# A nanobody against a helical face of a Uma2 family endonuclease

A lone tryptophan marks this site on a Uma2 family endonuclease from Cyanophyceae. It shares a mostly helical surface with a tyrosine, valines, an arginine and several acidic side chains.

Target sequence: MTPLPEHEVAKIFIADFIKILLEELSIDFWPLGSTTFKNKAMWQGIEPDDCFYIQNEAAVRQKDRLDLATDPPPDLALEVDVTSPTNREIYEGLKVPELWQFNRGKLTIYLLQDNGKYVESTQSAIFPNLPVVDVIPVYLERAKIEGRNQTMRAFRAWVSSETGFLA

Starting nanobody (VHH): QVQLQESGGGLVQAGGSLRLSCAASGITSDILFMAWYRQTPGKQRERIAIIFEDGAKLYVDSVKGRFTISRDDAKNTMYLQMNSLIPEDTAVYYCNLVGGVEDKSEKFWGRGTQVTVSS

In silico complex, binder last:
Amino acid sequence: MTPLPEHEVAKIFIADFIKILLEELSIDFWPLGSTTFKNKAMWQGIEPDDCFYIQNEAAVRQKDRLDLATDPPPDLALEVDVTSPTNREIYEGLKVPELWQFNRGKLTIYLLQDNGKYVESTQSAIFPNLPVVDVIPVYLERAKIEGRNQTMRAFRAWVSSETGFLA
Amino acid sequence: QVQLQESGGGLVQAGGSLRLSCAASGITSDILFMAWYRQTPGKQRERIAIIFEDGAKLYVDSVKGRFTISRDDAKNTMYLQMNSLIPEDTAVYYCNLVGGVEDKSEKFWGRGTQVTVSS
Repeated sequence: MTPLPEHEVAKIFIADFIKILLEELSIDFWPLGSTTFKNKAMWQGIEPDDCFYIQNEAAVRQKDRLDLATDPPPDLALEVDVTSPTNREIYEGLKVPELWQFNRGKLTIYLLQDNGKYVESTQSAIFPNLPVVDVIPVYLERAKIEGRNQTMRAFRAWVSSETGFLA
Repeated sequence: QVQLQESGGGLVQAGGSLRLSCAASGITSDILFMAWYRQTPGKQRERIAIIFEDGAKLYVDSVKGRFTISRDDAKNTMYLQMNSLIPEDTAVYYCNLVGGVEDKSEKFWGRGTQVTVSS
């Protein structure tokens, strides 16, 4: 199946915005893209559009293969154009702490609770002091008009100025 | 607290012009962007123009070339110059502001101003 260009642009550019956030906030991470993760207890697997390791980045960056029986899940997974509750249940079972879903211009964040279920949040637990739910969709629109590099530079400049407030 | 006050709406004949203003007060953090939305009865609110802190501007196709967003940073006021108005521009227009970290993901909205374009 050939993915639609609009889907690929959203997937890649949102992941780039996440990388800029992590870089400017000095949060070490390891991106693993569309790695397939299996939940053996559910006899299911899932392949996010992108994913990021933060808490265990050093441990996973040297591995050629991951097995969630012995390796931690990613801290953040990204899904674009997915609305299925079944996918959220798979991520819950894998214990992914934060899931981003982008659909029809709207970013929705799900945070895993102590009871093992997601709740929708207007704030990221990874980026709690930045309004990413509002900002990421608007910068994605900007990128489609002004081009990637100009937009990524503007986004990085904005994040950098906001980290000055956090210090 | 941030407060947004729109003004400049009203009744205008097709082909005419209006200038909307949105005065922002109570701002304690950097503004990331300000935007104009509009809503017609029975439809979802639509973002039609946005101005970023660095001056970059985006427009939806239906208003591009006819509407101009601008901002006076000294007055914390955003404007929407609306030229060549058509009846399809009839809507309630809302000012939107997304601010910096002290307000944490908060969106601020004005109460809206009615624009009615008669044929």

The structures and the effects of mutations all come from computation, not experiment. Residues are numbered sequentially along each chain, without an antibody scheme. Each variant is made from, and compared with, the best design so far, the incumbent.

At the start, the binder's F33, I50 and F52 gather around target V138. Binder D54 and K107 form salt bridges with target R142 and D134, respectively, while binder D30 lies near another negative charge, target E162.

## CDR3 and CDR2 beside the charged side chains

As a result of K107E in CDR3, predicted affinity falls. The lysine packs against target D134 and pairs with its charge, whereas the variant cannot be placed reliably on the target. Swapping an attraction for a repulsion between carboxylates is the likely cause, and K107 stays.

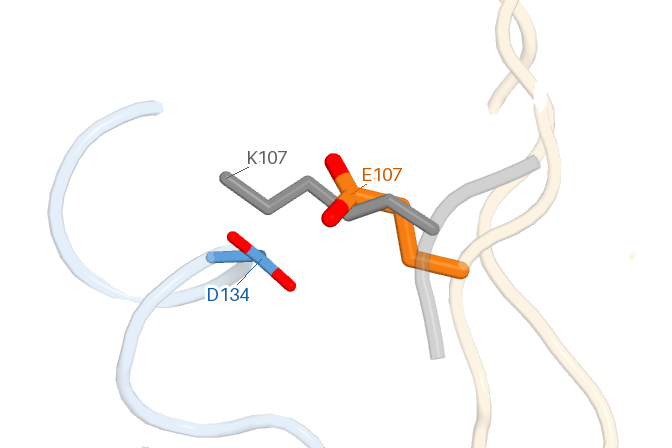
K107E beside target D134, with the old side chain gray, the new one orange and target residues blue. In every panel, a dashed line is a polar contact in that particular model; a bond that most other predictions lack is treated as absent in the text.

The modelled effect of A56S in CDR2 is reduced engagement. The alanine only grazes target R142 and E146, and with serine the binder finds no dependable orientation. Such light contacts do not explain the loss, so all we learn is that this small polar addition is unwelcome. The starting design remains the incumbent.

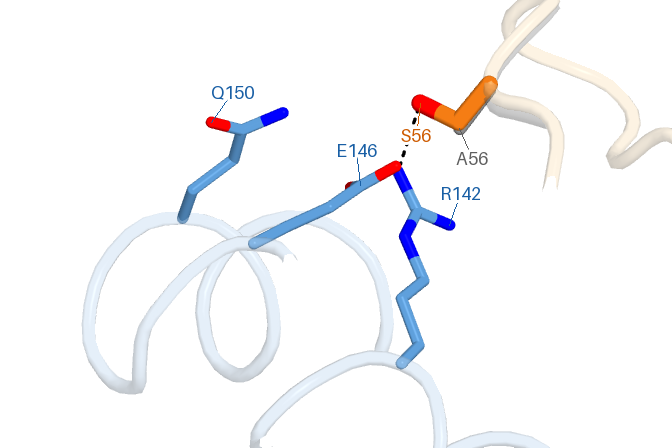
A56S with target R142, E146 and Q150.

If V98L/G100V in CDR3 is tested, it should come out ahead of the incumbent. Binder V98 rests on target P131 and D134, and the leucine in this model rests on D134. Position 100 just brushes target E162 before and after, while binder A56 now settles against target R142. The added bulk may seat the binder better, though neither mutation can be credited alone. Both are carried forward.

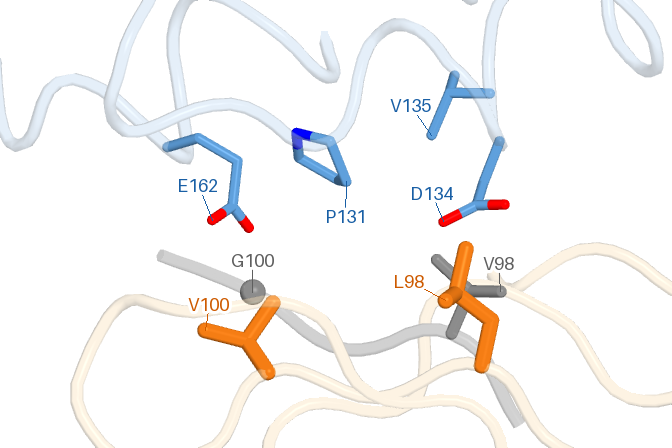
V98L/G100V with target P131, D134, V135 and E162.

## CDR2 along the target helix

With L58D, the binder is expected to bind much less avidly. L58 lies across target E141, R142 and I145, and the aspartate variant has no trustworthy binding mode. A nearby arginine might seem to invite an acid, but the leucine probably uses the nonpolar stretches of these side chains. Aspartate would cover them poorly and bring its charge close to target E141.

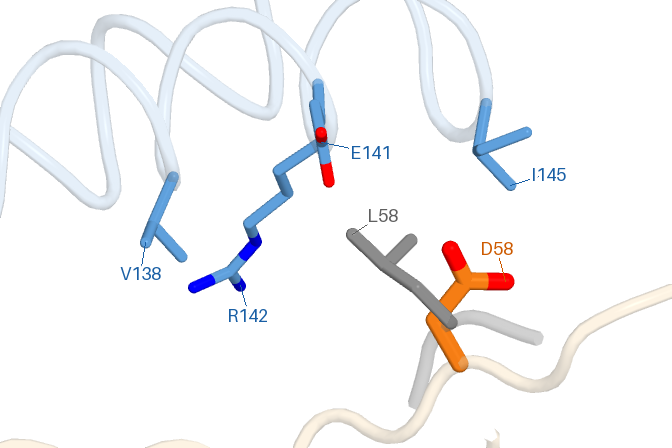
L58D with target V138, E141, R142 and I145.

L58P/L98T brings a large loss of predicted affinity. It replaces the leucine on target E141, R142 and I145 together with the one on target D134, and the complex becomes uncertain. Proline may distort the strand leaving CDR2, and threonine offers less nonpolar surface, but their shares cannot be separated. Both leucines stay.

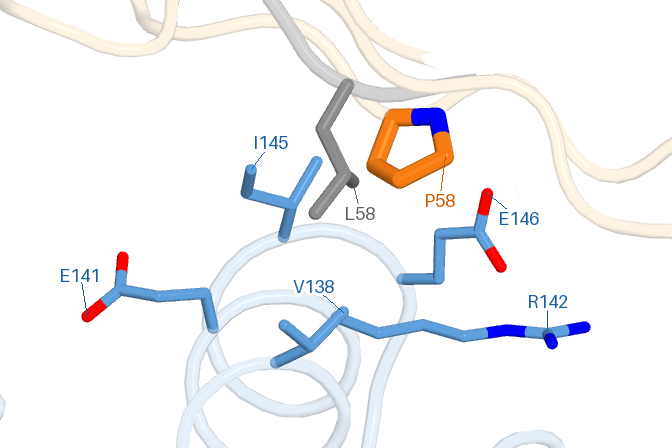
L58P with target V138, E141, R142, I145 and E146.

The computed effect of F52E is sharply reduced engagement. The binder's phenyl ring sits against target V138, Y139 and R142, and with glutamate no convincing arrangement emerges. Any attraction to the arginine presumably fails to repay the cost of removing the ring and pressing a charge against a valine and a tyrosine.

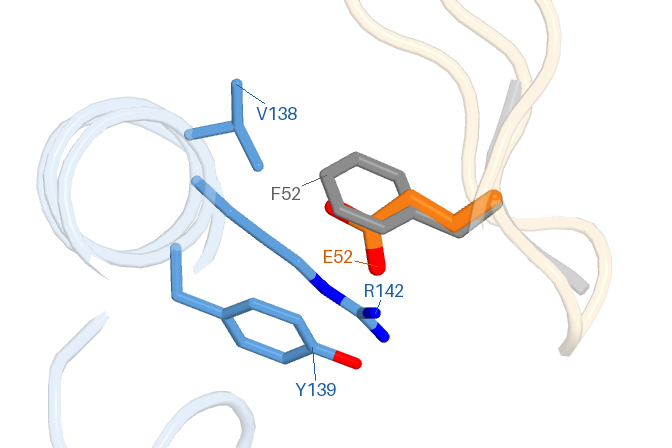
F52E laid onto the earlier design's pose, with target V138, Y139 and R142.

Put to the test, L32I/L58Y should finish far behind the incumbent. By now L32 in CDR1 leans on target W158, while L58 still covers target E141, R142 and I145. The variant's position is too uncertain to read new contacts. Tyrosine may be too bulky for the helix, or isoleucine's branching may disturb CDR1, and neither is adopted.

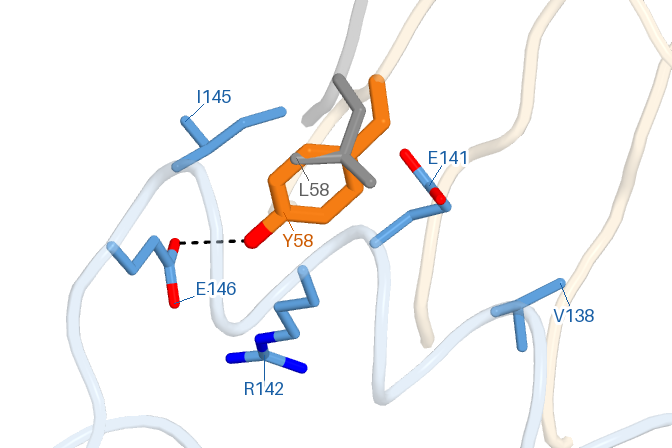
L58Y with target V138, E141, R142, I145 and E146.

## The loops around target W158

With E53P in CDR2, the binder is predicted to bind much more avidly. The glutamate hardly reaches target W158, whereas proline packs against it, a familiar pairing of a compact nonpolar ring with an indole.

CDR1 rearranges too. Binder L32 leaves the tryptophan, F33 gains target V135 and Y139, and I31 comes to rest on target E162, which no longer has binder D30 close by. The benefit plausibly combines direct packing with a better seated neighboring loop and less charge repulsion. P53 joins the incumbent.

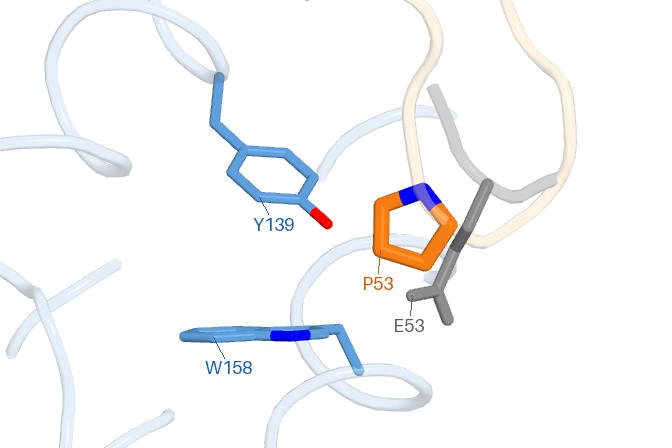
E53P with target Y139 and W158.

As a result of P53S/D103G, much predicted affinity is lost. Serine makes no lasting contact with the target. In CDR3, D103 skims target N129, and glycine only skims P128, N129 and L130. CDR1 slips back: binder L32 returns to target W158, D30 again approaches target E162, and F33 trades target V135 and Y139 for V138. That reversal points to the missing proline, although a cost from glycine cannot be excluded. Neither mutation is kept.

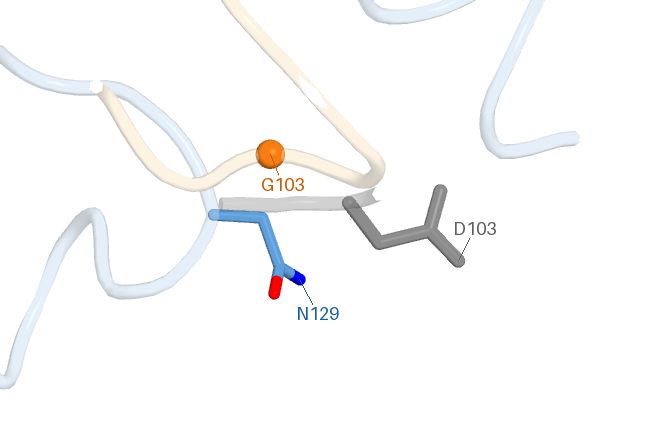
D103G with target N129, the old binder laid onto the new pose.

For F33P/K107E, modelled engagement is reduced relative to the incumbent. Binder F33 spans target V135, Y139 and W158, but proline scarcely reaches V135. Glutamate at 107 gives up the salt bridge to target D134 and finds no stable partner.

The binder shifts, forming backbone hydrogen bonds from its I31 to target W158 and its G99 to target D134, while its L98 and S105 come off target P131. The new bonds apparently do not make up for what is lost, and the incumbent stands.

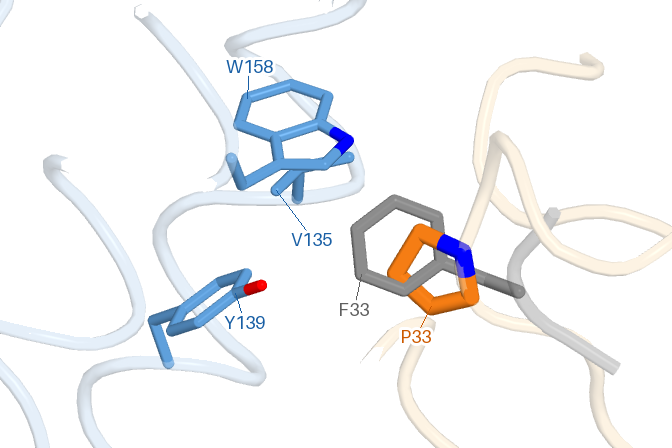
F33P with target V135, Y139 and W158.

If P53R is tested, it should trail the incumbent by a wide margin. Arginine gives up the packing on target W158 for a hydrogen bond to S161 and a salt bridge with E162. Those look attractive, but binder F33 loses target V135 and Y139, I31 loses target E162, and D30 moves back toward that acid. Glutamate, serine and arginine at 53 all accompany this CDR1 arrangement, which suggests that proline helps organize the interface beyond its own contact.

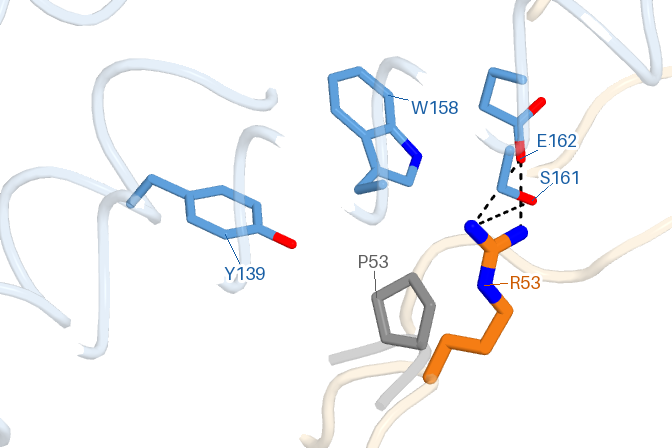
P53R with target Y139, W158, S161 and E162.

## The target stretch from P131 to R142

With L98M, the binder is expected to hold the target far less tightly. In the current incumbent, L98 lies on target P131 and D134, and methionine reaches the same residues, so the local contacts do not explain the drop. The differences appear in CDR1, where F33 loses target Y139 and W158, L32 moves onto target P131 and W158, and D30 nears target E162. The longer, more flexible side chain may support that loop less well. Leucine is retained.

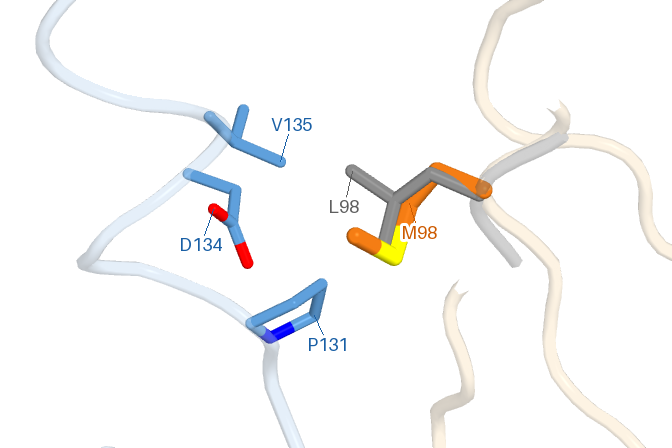
L98M with target P131, D134 and V135.

The effect of F52E, now in the P53 background, is again greatly reduced engagement in the model. The ring's packing on target V138, Y139 and R142 is removed, and the binder has no well-defined placement. The neighboring proline evidently cannot compensate, so F52 stays.

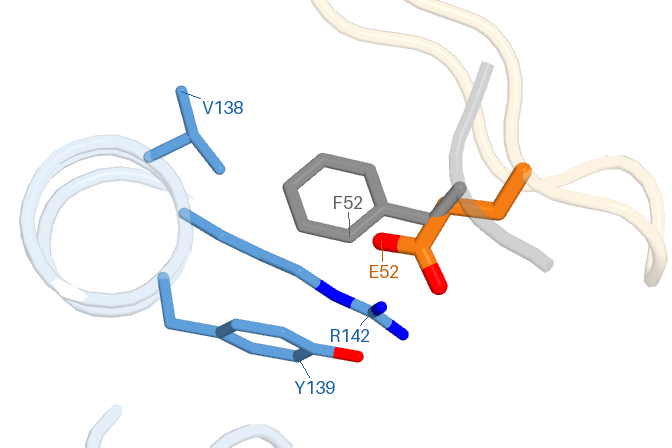
F52E superimposed on the earlier design's pose, with target V138, Y139 and R142.

## CDR1 at the end of the tryptophan's helix

If tested, I31N should outperform the incumbent. Isoleucine rests against target S161 and E162, and asparagine hydrogen bonds to both. An amide probably suits a hydroxyl and a carboxylate better than a hydrocarbon does. Arginine at binder position 53 reaches these same partners, but here they are engaged without giving up the proline on target W158. N31 is carried forward.

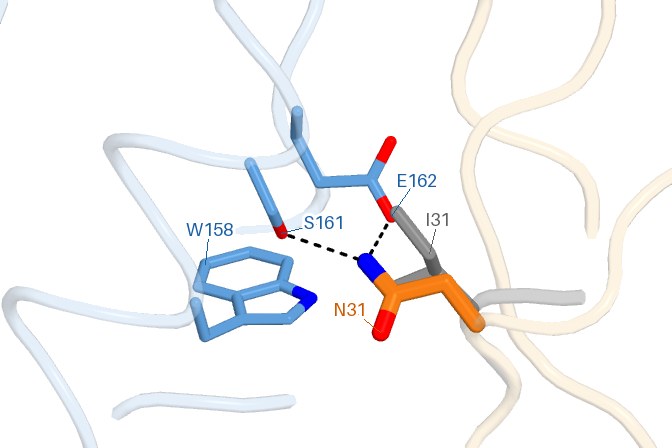
I31N with target W158, S161 and E162.

## CDR2 around target R142

With F52W/D54T, the binder is predicted to bind far less avidly. F52 packs against target V138, Y139 and R142, and D54 pairs with that arginine, while the variant yields no credible complex. Threonine cannot keep the salt bridge, and tryptophan may overfill the phenylalanine's space. Either could be responsible, and both are discarded.

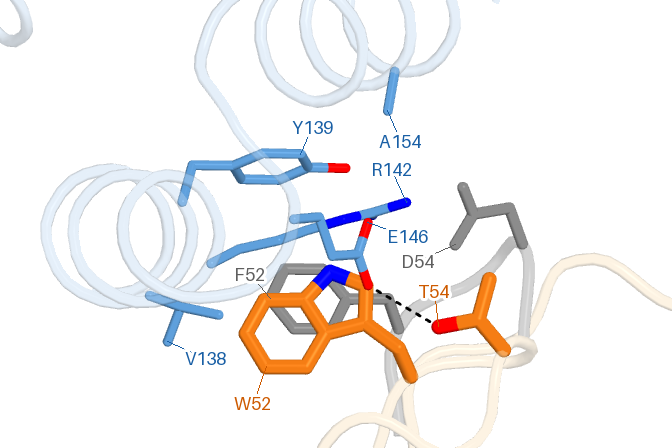
F52W/D54T with target V138, Y139, R142, E146 and A154.

## The whole interface

The best design carries I31N/E53P/V98L/G100V and is predicted to bind far better than the starting nanobody.

Final sequence: QVQLQESGGGLVQAGGSLRLSCAASGITSDNLFMAWYRQTPGKQRERIAIIFPDGAKLYVDSVKGRFTISRDDAKNTMYLQMNSLIPEDTAVYYCNLLGVVEDKSEKFWGRGTQVTVSS

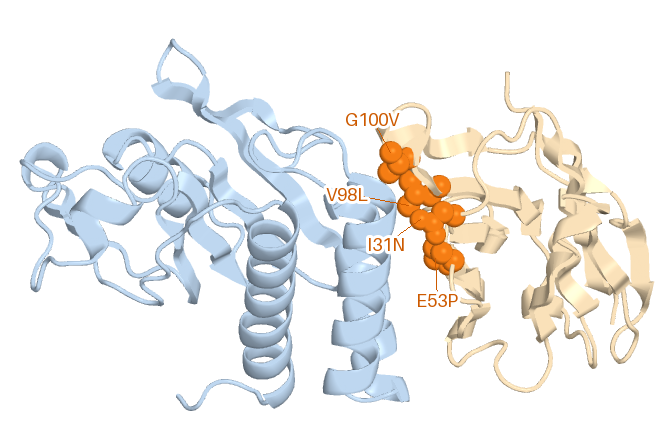
The final complex, with the target pale blue, the binder pale orange and side chains that differ from the start as orange spheres.

The predictions favor a nonpolar core of well-fitted side chains. Binder P53 sits on target W158, and F33 spans target V135, Y139 and W158. Binder I50 and F52 cover target V138, and L58 lies along target E141, R142 and I145. In CDR3, L98 rests on target P131 and D134, and V100 on target E162, although their advantage over the starting residues is seen only as a pair.

Around that core, the models favor matched polar partners: an amide at binder 31 for target S161 and E162, and a positive charge at 107 for target D134. Binder D54 pairs with target R142 and framework R47 with target E141, though neither salt bridge is tested alone.

The changes to avoid are acids at binder 52, 58 or 107, serine at 56, methionine at 98, and trading the proline at 53 for a polar side chain, even one that makes a salt bridge. In these predictions, a new polar contact helps when it leaves the packing on target Y139 and W158 intact.